Researcher: The target is the Retrotransposon Copia-like N-terminal domain-containing protein from Boletales.

Target sequence: MSPAAPTMDTMLPSTGSALFNIPQLAEDGTNWITYKERILTMIGARGLMRYVDGRAMKPVPYAVDPTKNKTMKPDGTPALETEIEELDKKLNEFLMKDSLVKQHVFSTITDRLLLRVQKLDSASKIWEEIHAIHEGKGDLVQIDLCHRLHET

Starting binder sequence: DRDQLRAHGRRLIDLMAESLEEPNLELTPQEYRDLLAFADEQVEIADDPEDFYQKIADRFTELMKRKRAAQ

Predicted starting complex, target first:
């Protein structure tokens, strides 16, 4: 790597890679506060926060009515072709963005934690589990630090 | 349907490669071809698009962890 002459290929998007300096999440919780802040800042900067906080909802597929050979909306009315196409676009966008967030999270956690969370069915549920596992550890580290400061 | 899924798989691989956080994790040409070959195999056997995308993301993550460990 040379700072004077980076390549222009896929390396040009590197403008984001060193920006956030995200550590690997330690299983003992010692870097939880730093890890949480940095990974959420990166996800937010890329416009993906709604896939972490659960605001992005997986679109519900329309059902096919076999007797009419028509695609039906949840309210029981037939879906227009344009509505079917719009739903397909939304579903694809959700699945791709959700997978992208999953990949970011999976790349920054230990293999042991990955095996624990990898079967959860969305990035937001994976994050919720990681948050639940580690939030108590971060609190304990913070309490211990405050205790040590008061002792001396 | 399968052709569309194949195109989406390539798109996802490109998006993940674009989003890499560390320069030393950049895909080599061989690694990229291997991911595309994996995606082509999964197009034929995946249960649904969600399963397909998940398998691609998992393979990409496995590759990234291997590359990081080799540092």
């Amino acid at each position: 790597m040379s700072p004077a002459a980076p390549t222009m290929d896929t390396m040009l998007p590197s403008t984001g890679s060193a920006l956030f300096n995200i550590p690997q999440l330690a299983e003992d919780g010692t870097n939880w506060i730093t890890y949480k802040e940095r990974i959420l800042t990166m996800i937010g900067a890329r416009g993906l926060m709604r896939y972490v906080d659960g605001r992005a909802m997986k679109p519900v597929p329309y059902a096919v009515d076999p007797t009419k050979n028509k695609t039906m909306k949840p309210d029981g009315t037939p879906a227009l072709e344009t509505e079917i196409e719009e739903l397909d676009k939304k579903l694809n966008e959700f699945l791709m963005k959700d997978s992208l967030v999953k990949q970011h999270v999976f790349s920054t956690i230990t293999d042991r934690l990955l095996l624990r969370v990898q079967k959860l069915d969305s990035a937001s549920k994976i994050w919720e589990e990681i948050h639940a596992i580690h939030e108590g550890k971060g609190d304990l580290v913070q309490i211990d630090l405050c205790h040590r400061l008061h002792e001396t | 349907d399968r052709d569309q899924l194949r195109a989406h798989g390539r798109r996802l691989i490109d998006l993940m490669a674009e989003s890499l956080e560390e320069p030393n994790l950049e895909l080599t040409p061989q690694e990229y071809r291997d991911l595309l070959a994996f995606a082509d195999e999964q197009v034929e056997i995946a249960d649904d698009p969600e399963d397909f995308y998940q398998k691609i993301a998992d393979r990409f993550t496995e590759l990234m962890k291997r590359k990081r460990a080799a540092q």

Modeller: The structures and the changes in binding are all computed predictions, and no measurement has confirmed them.

Researcher: The first mutant changes binder Glu18 to Arg, Glu50 to Arg and Lys65 to Leu. How does it fare?

Modeller: It comes out far behind in the prediction, with no reliable placement on the target. In the parent, Glu50 on helix 3 forms a salt bridge with target Lys58 and rests against Leu95. Binder Lys65 pairs with target Asp111 and hydrogen bonds to the backbone of Phe106 and Ile109, while binder Glu18 has no lasting contact. Reversing one paired charge and removing another could explain the loss, but the effects cannot be separated. The starting design remains the parent.

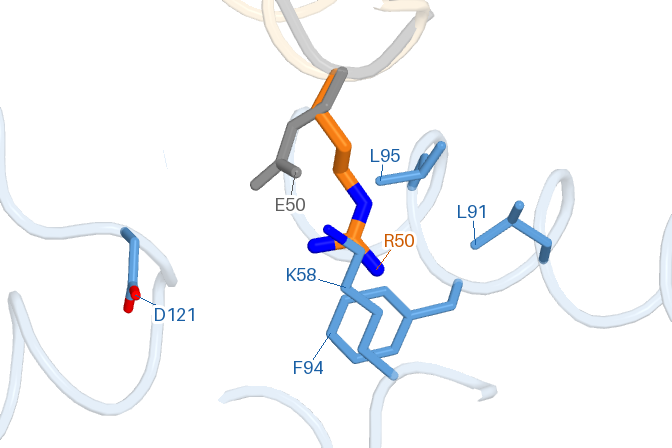
Glu50 to Arg laid onto the parent's pose, with the old side chain gray, the new one orange and target residues, including Lys58 and Leu95, blue. Only one of the repeated predictions is pictured each time, with dashes for its possible hydrogen bonds; the description keeps to bonds found in a majority of the models.

Researcher: What about Leu27 to Val, in a binder loop?

Modeller: Predicted binding is much stronger, and this becomes the parent. Neither side chain keeps in contact with the target, so local contacts do not explain the gain. The binder does shift, and its Glu21 trades a salt bridge with target Arg46 for hydrogen bonds to His104 and Ser107. The shorter, branched valine may act indirectly through the loop's shape.

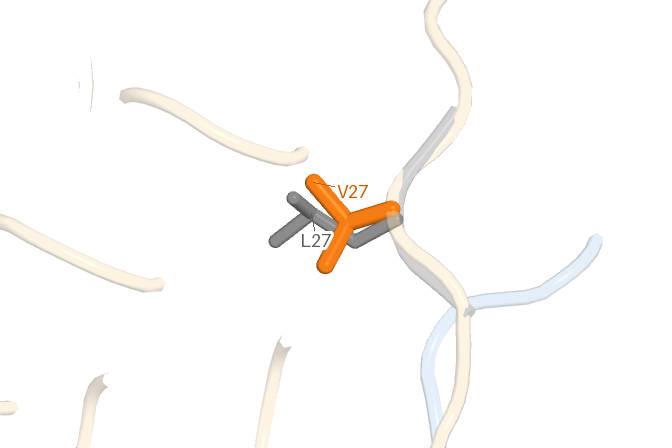
Leu27 to Val, with the old binder laid onto the new pose and no target residue near enough to draw.

Researcher: And binder Leu12 to Ile, Pro49 to Ile and Arg68 to Lys together?

Modeller: That mutant falls far behind in the prediction and is dropped. Its bound position is uncertain, so only the old contacts offer clues. Binder Leu12 on helix 1 lies against target Met96. On helix 3, Pro49 grazes target Asn92 and Leu95, and Arg68 hydrogen bonds to the backbone of target Ser107. Altered branching or lysine's shorter reach might disturb these, though no single edit can be blamed.

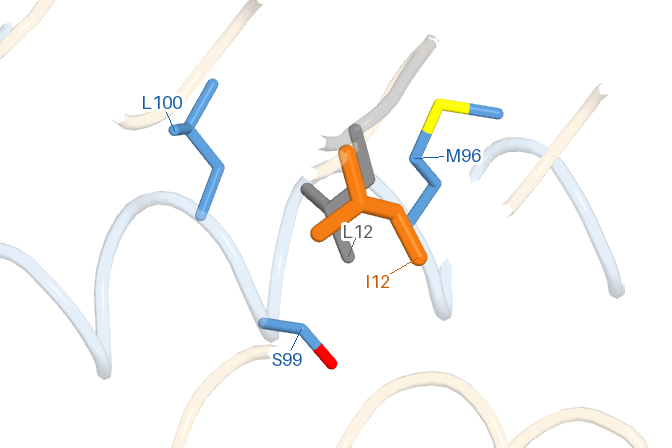
Leu12 to Ile laid onto the parent's pose, beside target Met96, Ser99 and Leu100.

Researcher: What does Asp58 to Leu do on the binder's helix 3?

Modeller: It comes out ahead in the prediction and is carried forward. Aspartate only skims target Phe106, whereas leucine settles against both Phe106 and Gln118. A nonpolar side chain probably suits that aromatic ring better than a charge does. The pose also moves: binder Glu21 leaves target His104 and Ser107 for Phe20, Met42 and Arg46, and binder Lys65 loses its hydrogen bond to the backbone of target Phe106.

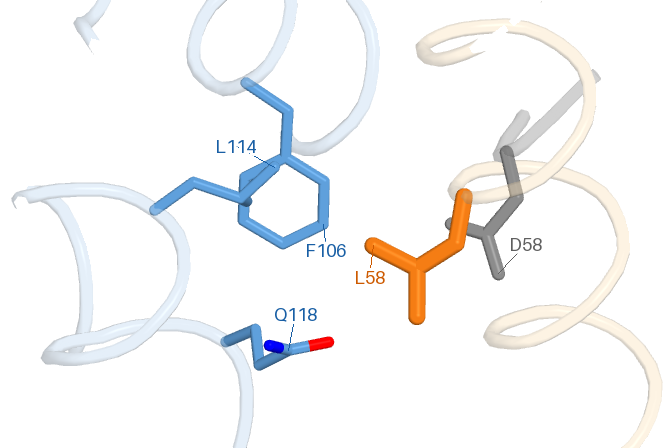
Asp58 to Leu with target Phe106, Leu114 and Gln118.

Researcher: Further along that helix, how does Met64 to Asn compare?

Modeller: Predicted binding is about the same, so the parent stays. Methionine brushes target Gln103, while asparagine's amide hydrogen bonds to target Ser107. Elsewhere, binder Ser19 gains contact with target Arg46, and binder His8 loses contact with target Met96. The new hydrogen bond may only repay the cost of taking the amide out of water.

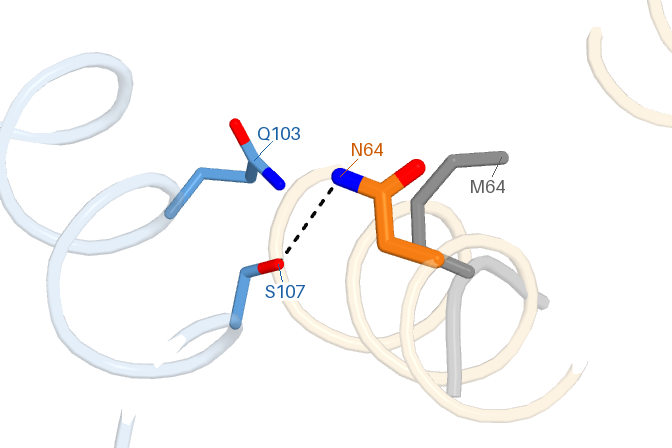
Met64 to Asn with target Gln103 and Ser107.

Researcher: What happens with Met16 to His, on the binder's helix 1?

Modeller: Predicted binding is much weaker, and methionine is kept. Both residues contact target Leu100 and Gln103. Binder Leu15 also picks up target Leu100, while binder His8 loses target Met96, so the contacts hardly explain a loss this large. Perhaps a rigid, polar ring fits beside Leu100 less comfortably than a flexible, nonpolar chain.

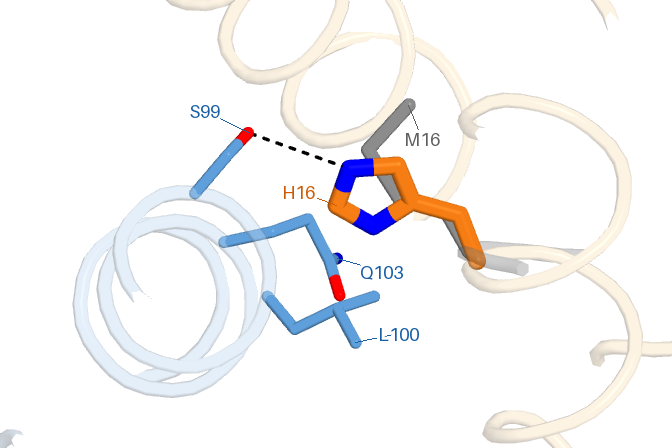
Met16 to His with target Ser99, Leu100 and Gln103.

Researcher: And Thr61 to His, on the binder's helix 3?

Modeller: The prediction puts it far behind the parent, so it is discarded. Threonine sits against target Phe106 and Ser107, while histidine meets Phe106 and Leu114 in a shifted pose. Binder Lys65 and Arg68 lose their hydrogen bonds to the backbone of target Ile109 and Ser107, and binder Met16 parts from target Leu100. The larger ring plausibly pushes the helix end out of position.

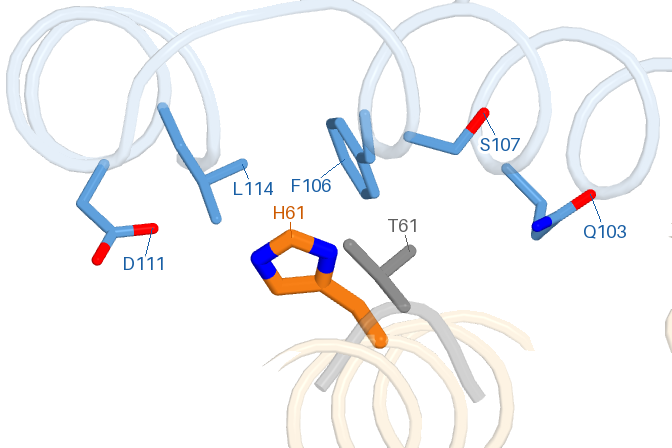
Thr61 to His with target Phe106, Ser107 and Leu114.

Researcher: How does Glu21 to Tyr, in the binder's loop, turn out?

Modeller: It is roughly level in the prediction and is not adopted. Glutamate touches target Phe20 and Met42 and forms a salt bridge with Arg46. Tyrosine gives these up and leans on target Ser17. Either the new contact compensates, or the salt bridge contributes little, as is common for exposed charge pairs.

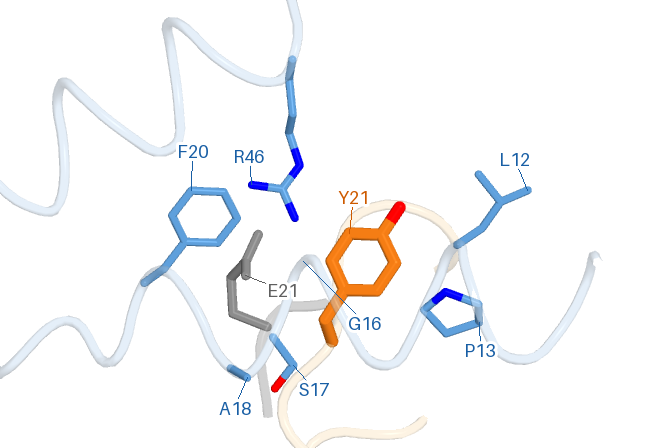
Glu21 to Tyr with target Ser17, Phe20 and Arg46.

Researcher: What about binder Gln4 to Asp, His8 to Phe and Glu50 to Gly in one mutant?

Modeller: Predicted binding is stronger, and all three edits enter the parent. On helix 1, Asp4 forms a salt bridge with target Lys89, where glutamine had no steady partner. Phe8 keeps histidine's contacts with target Asn92 and Met96 and extends to Lys89 and Glu93. On helix 3, Gly50 gives up the salt bridge to target Lys58 and only grazes Leu95 and Ser99. Binder Leu12 and Leu15 also take over target Leu100 from binder Met16. The broader fit of helix 1 may outweigh the lost charge pair, but the credit belongs to the combination.

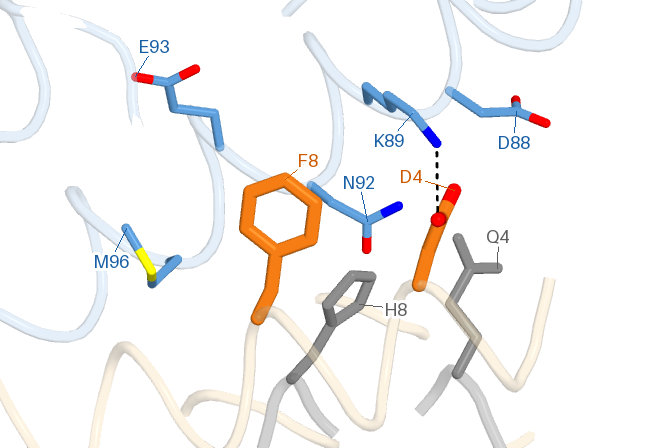
His8 to Phe and Gln4 to Asp with target Lys89, Asn92, Glu93 and Met96.

Researcher: What follows from Arg11 to Ala, on the binder's helix 1?

Modeller: Predicted binding is essentially unchanged, and the parent stands. Arginine hydrogen bonds to target Thr10 and lies along Met96. Alanine scarcely reaches Met96, and the salt bridge between binder Asp4 and target Lys89 disappears too. Neither polar link seems essential.

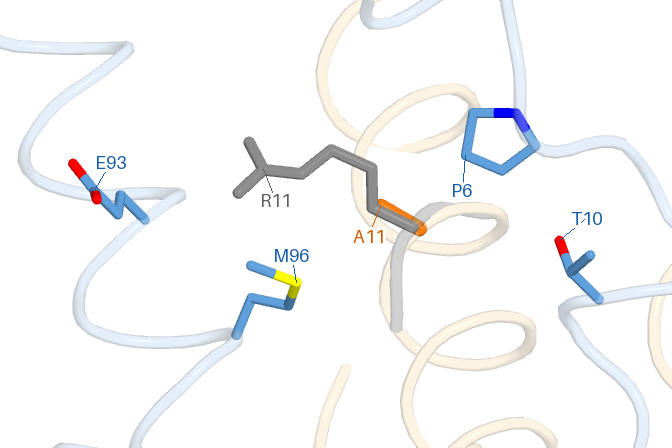
Arg11 to Ala with target Thr10 and Met96.

Researcher: And Gly50 to Ala, on the binder's helix 3?

Modeller: The two come out about even in the prediction, so glycine stays. The added methyl group rests on target Leu95, which glycine only skims. Alanine generally favors a helix more than glycine does, but neither that nor the closer contact brings an evident benefit.

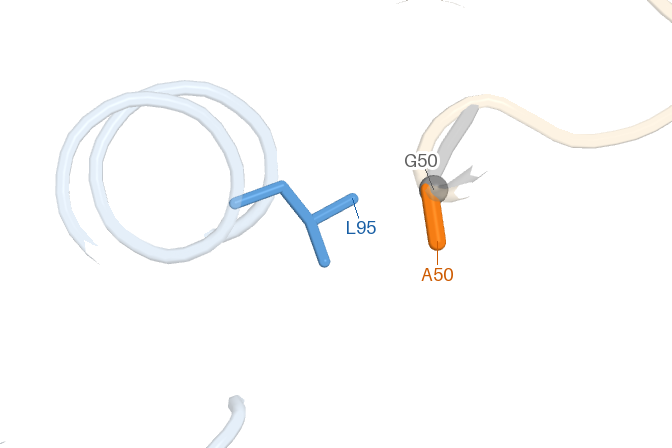
Gly50 to Ala with target Leu95.

Researcher: One turn along, what does Tyr53 to Ala do?

Modeller: It leaves predicted binding about where it was, and is not kept. Tyrosine hydrogen bonds to target Asn92 and covers Asn92, Leu95 and Met96, while alanine just brushes Ser99. Binder Phe8 now reaches target Leu95, and binder Met16 reaches target Ser99 and Leu100, although other contacts, including the salt bridge from binder Asp4, are lost. Neighboring side chains may make up for the missing ring.

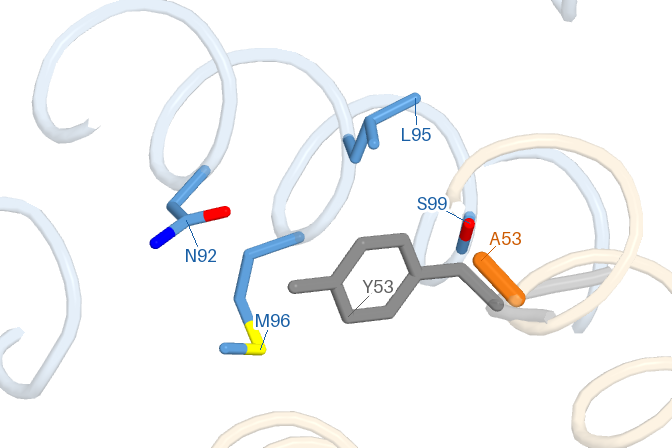
Tyr53 to Ala with target Asn92, Leu95, Met96 and Ser99.

Researcher: How about Pro49 to Leu, earlier in the same helix?

Modeller: The prediction shows no real difference, and proline remains. Leucine turns faint contacts with target Asn92 and Leu95 into fuller ones, and binder Thr61 gains a hydrogen bond to target Gln103. However, binder Phe8 loses target Glu93 and Met96, and binder Asp4 loses target Lys89. The gains and losses may cancel.

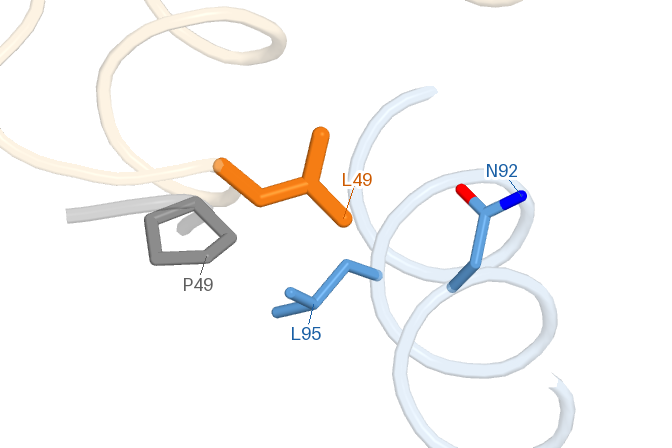
Pro49 to Leu with target Asn92 and Leu95.

Researcher: What is the effect of Ala7 to Gly, on the binder's helix 1?

Modeller: Predicted binding holds about steady, so the parent is retained. Neither residue has a lasting target contact, which may be why the methyl group is dispensable. Binder Glu21 loses a hydrogen bond to the backbone of target Phe20 at no apparent cost.

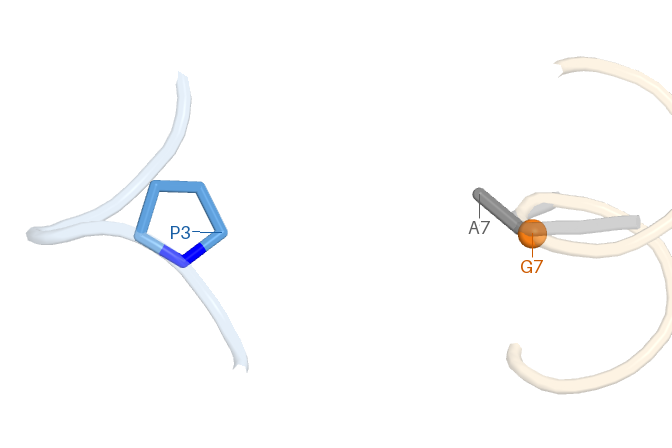
Ala7 to Gly with target Pro3.

Researcher: And binder Tyr53 to Phe?

Modeller: It roughly ties with the parent in the prediction, and tyrosine stays. The ring still covers target Asn92, Leu95 and Met96, but without the hydroxyl it cannot hydrogen bond to Asn92. Together with the alanine mutant, this suggests that neither the hydroxyl nor the ring is required here.

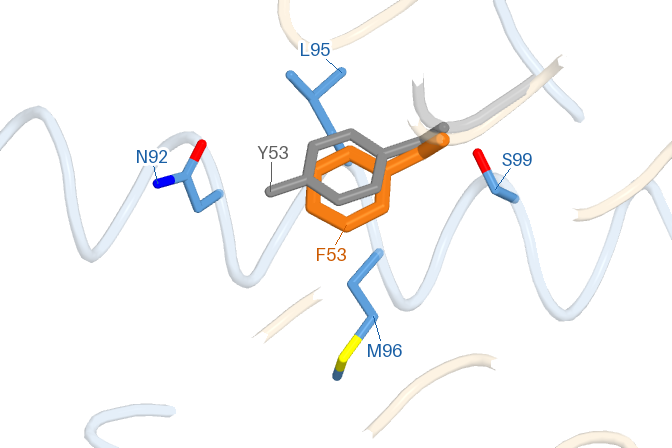
Tyr53 to Phe with target Asn92, Leu95 and Met96.

Researcher: Where does binder Arg11 to Leu land?

Modeller: About level in the prediction, so it is not carried forward. Leucine preserves the nonpolar contact with target Met96 and drops the hydrogen bond to Thr10. Since alanine is tolerated too, this position appears to need neither a charge nor a long side chain.

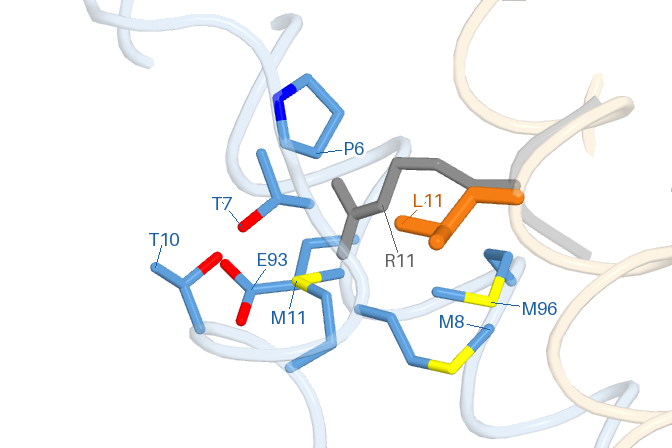
Arg11 to Leu with target Thr10, Glu93 and Met96.

Researcher: What does binder Ala7 to Glu give?

Modeller: Much the same predicted binding, and alanine is kept. Glutamate reaches target Lys89 and forms a salt bridge that alanine cannot. That lysine already pairs with binder Asp4, so another acidic partner may have little to add.

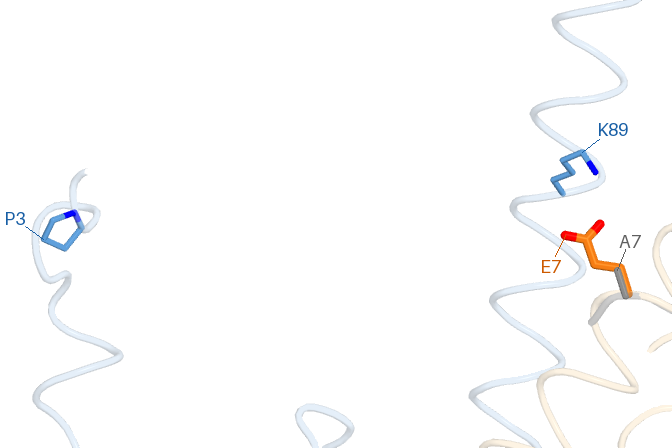
Ala7 to Glu with target Pro3 and Lys89.

Researcher: How do binder Leu12 to Tyr, Leu15 to Thr and Pro49 to Phe fare together?

Modeller: They come out far behind in the prediction, without a dependable bound structure, and are dropped. In the parent, binder Leu12 nestles among target Met96, Ser99 and Leu100, and binder Leu15 touches the target's own Leu12 and Leu100. Binder Pro49 lightly meets target Asn92 and Leu95. Tyrosine could crowd the largely nonpolar patch and threonine could leave it poorly covered, though the phenylalanine may contribute as well.

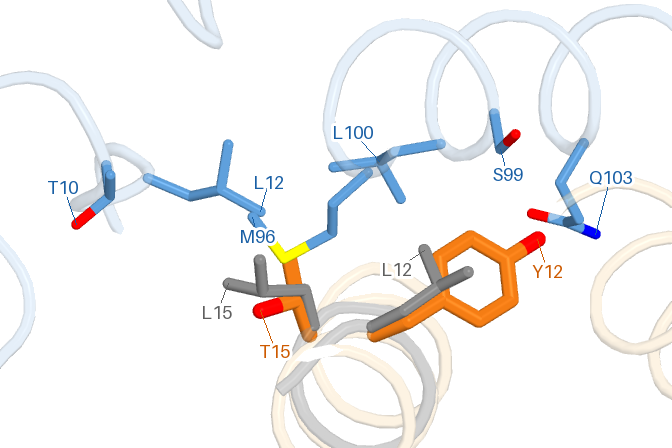
Leu15 to Thr and Leu12 to Tyr laid onto the parent's pose, with target Leu12, Met96, Ser99 and Leu100.

Researcher: And binder Arg11 to Gln, Leu15 to Met and Ala57 to Glu?

Modeller: Predicted binding is far weaker, and the parent stays. The mutant cannot be placed with confidence. Before the edits, Arg11 contacts target Thr10 and Met96, Leu15 contacts target Leu12 and Leu100, and Ala57 on helix 3 sits against target Ser99 and Gln103. Position 11 tolerates other edits, so I suspect the larger, charged residue at 57 or the altered shape at 15, but neither is tested alone.

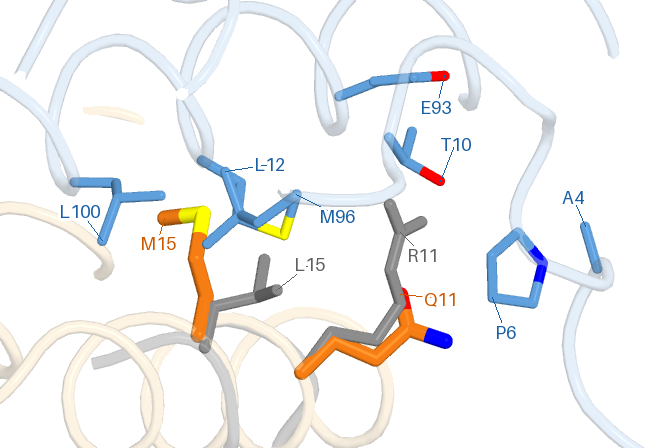
Leu15 to Met and Arg11 to Gln laid onto the parent's pose, with target Thr10, Leu12, Met96 and Leu100.

Researcher: Which design is best overall?

Modeller: The one carrying Leu27 to Val, Asp58 to Leu, Gln4 to Asp, His8 to Phe and Glu50 to Gly. It comes out far ahead of the start in the prediction, with a confidently modelled interface.

Final binder sequence: DRDDLRAFGRRLIDLMAESLEEPNLEVTPQEYRDLLAFADEQVEIADDPGDFYQKIALRFTELMKRKRAAQ

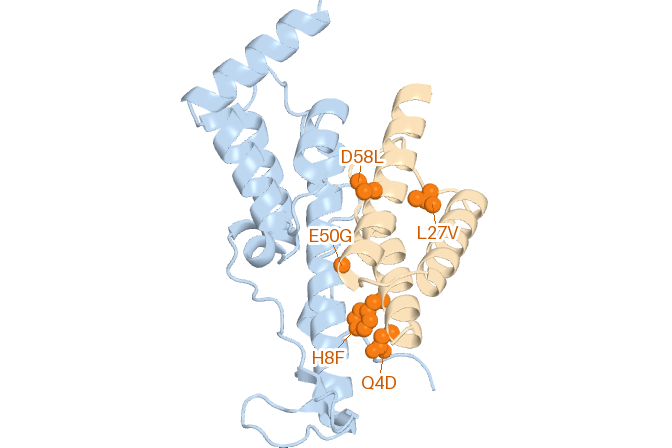
The whole final complex, with the target pale blue, the binder pale orange and side chains that differ from the start as orange spheres.

Researcher: So what does this target want from a binder?

Modeller: The predictions favor two helices presenting a largely nonpolar face. On helix 1, that means Phe8, Leu12, Leu15 and Met16 along the target stretch that includes Asn92, Met96, Leu100 and Gln103. On helix 3, they favor a nonpolar Leu58 and a compact Thr61 against target Phe106, and probably a small residue at 57. Binder Lys65 and Arg68 supply long, positive side chains that reach target Asp111 and the nearby backbone. The evidence for binder positions 8, 12, 15, 57, 65 and 68 comes only from contacts and combined edits, and Phe8 arrives together with Asp4 and Gly50. Away from the interface, valine is strongly favored over leucine at loop position 27.

Binder positions 7, 11, 21, 49, 53 and 64 tolerate the single edits tried, and extra contacts there bring no predicted gain. The predictions argue against histidine at 16 or 61 and, less certainly, against reshaping the leucines at 12 and 15, putting a charge at 57 or removing the one at 65.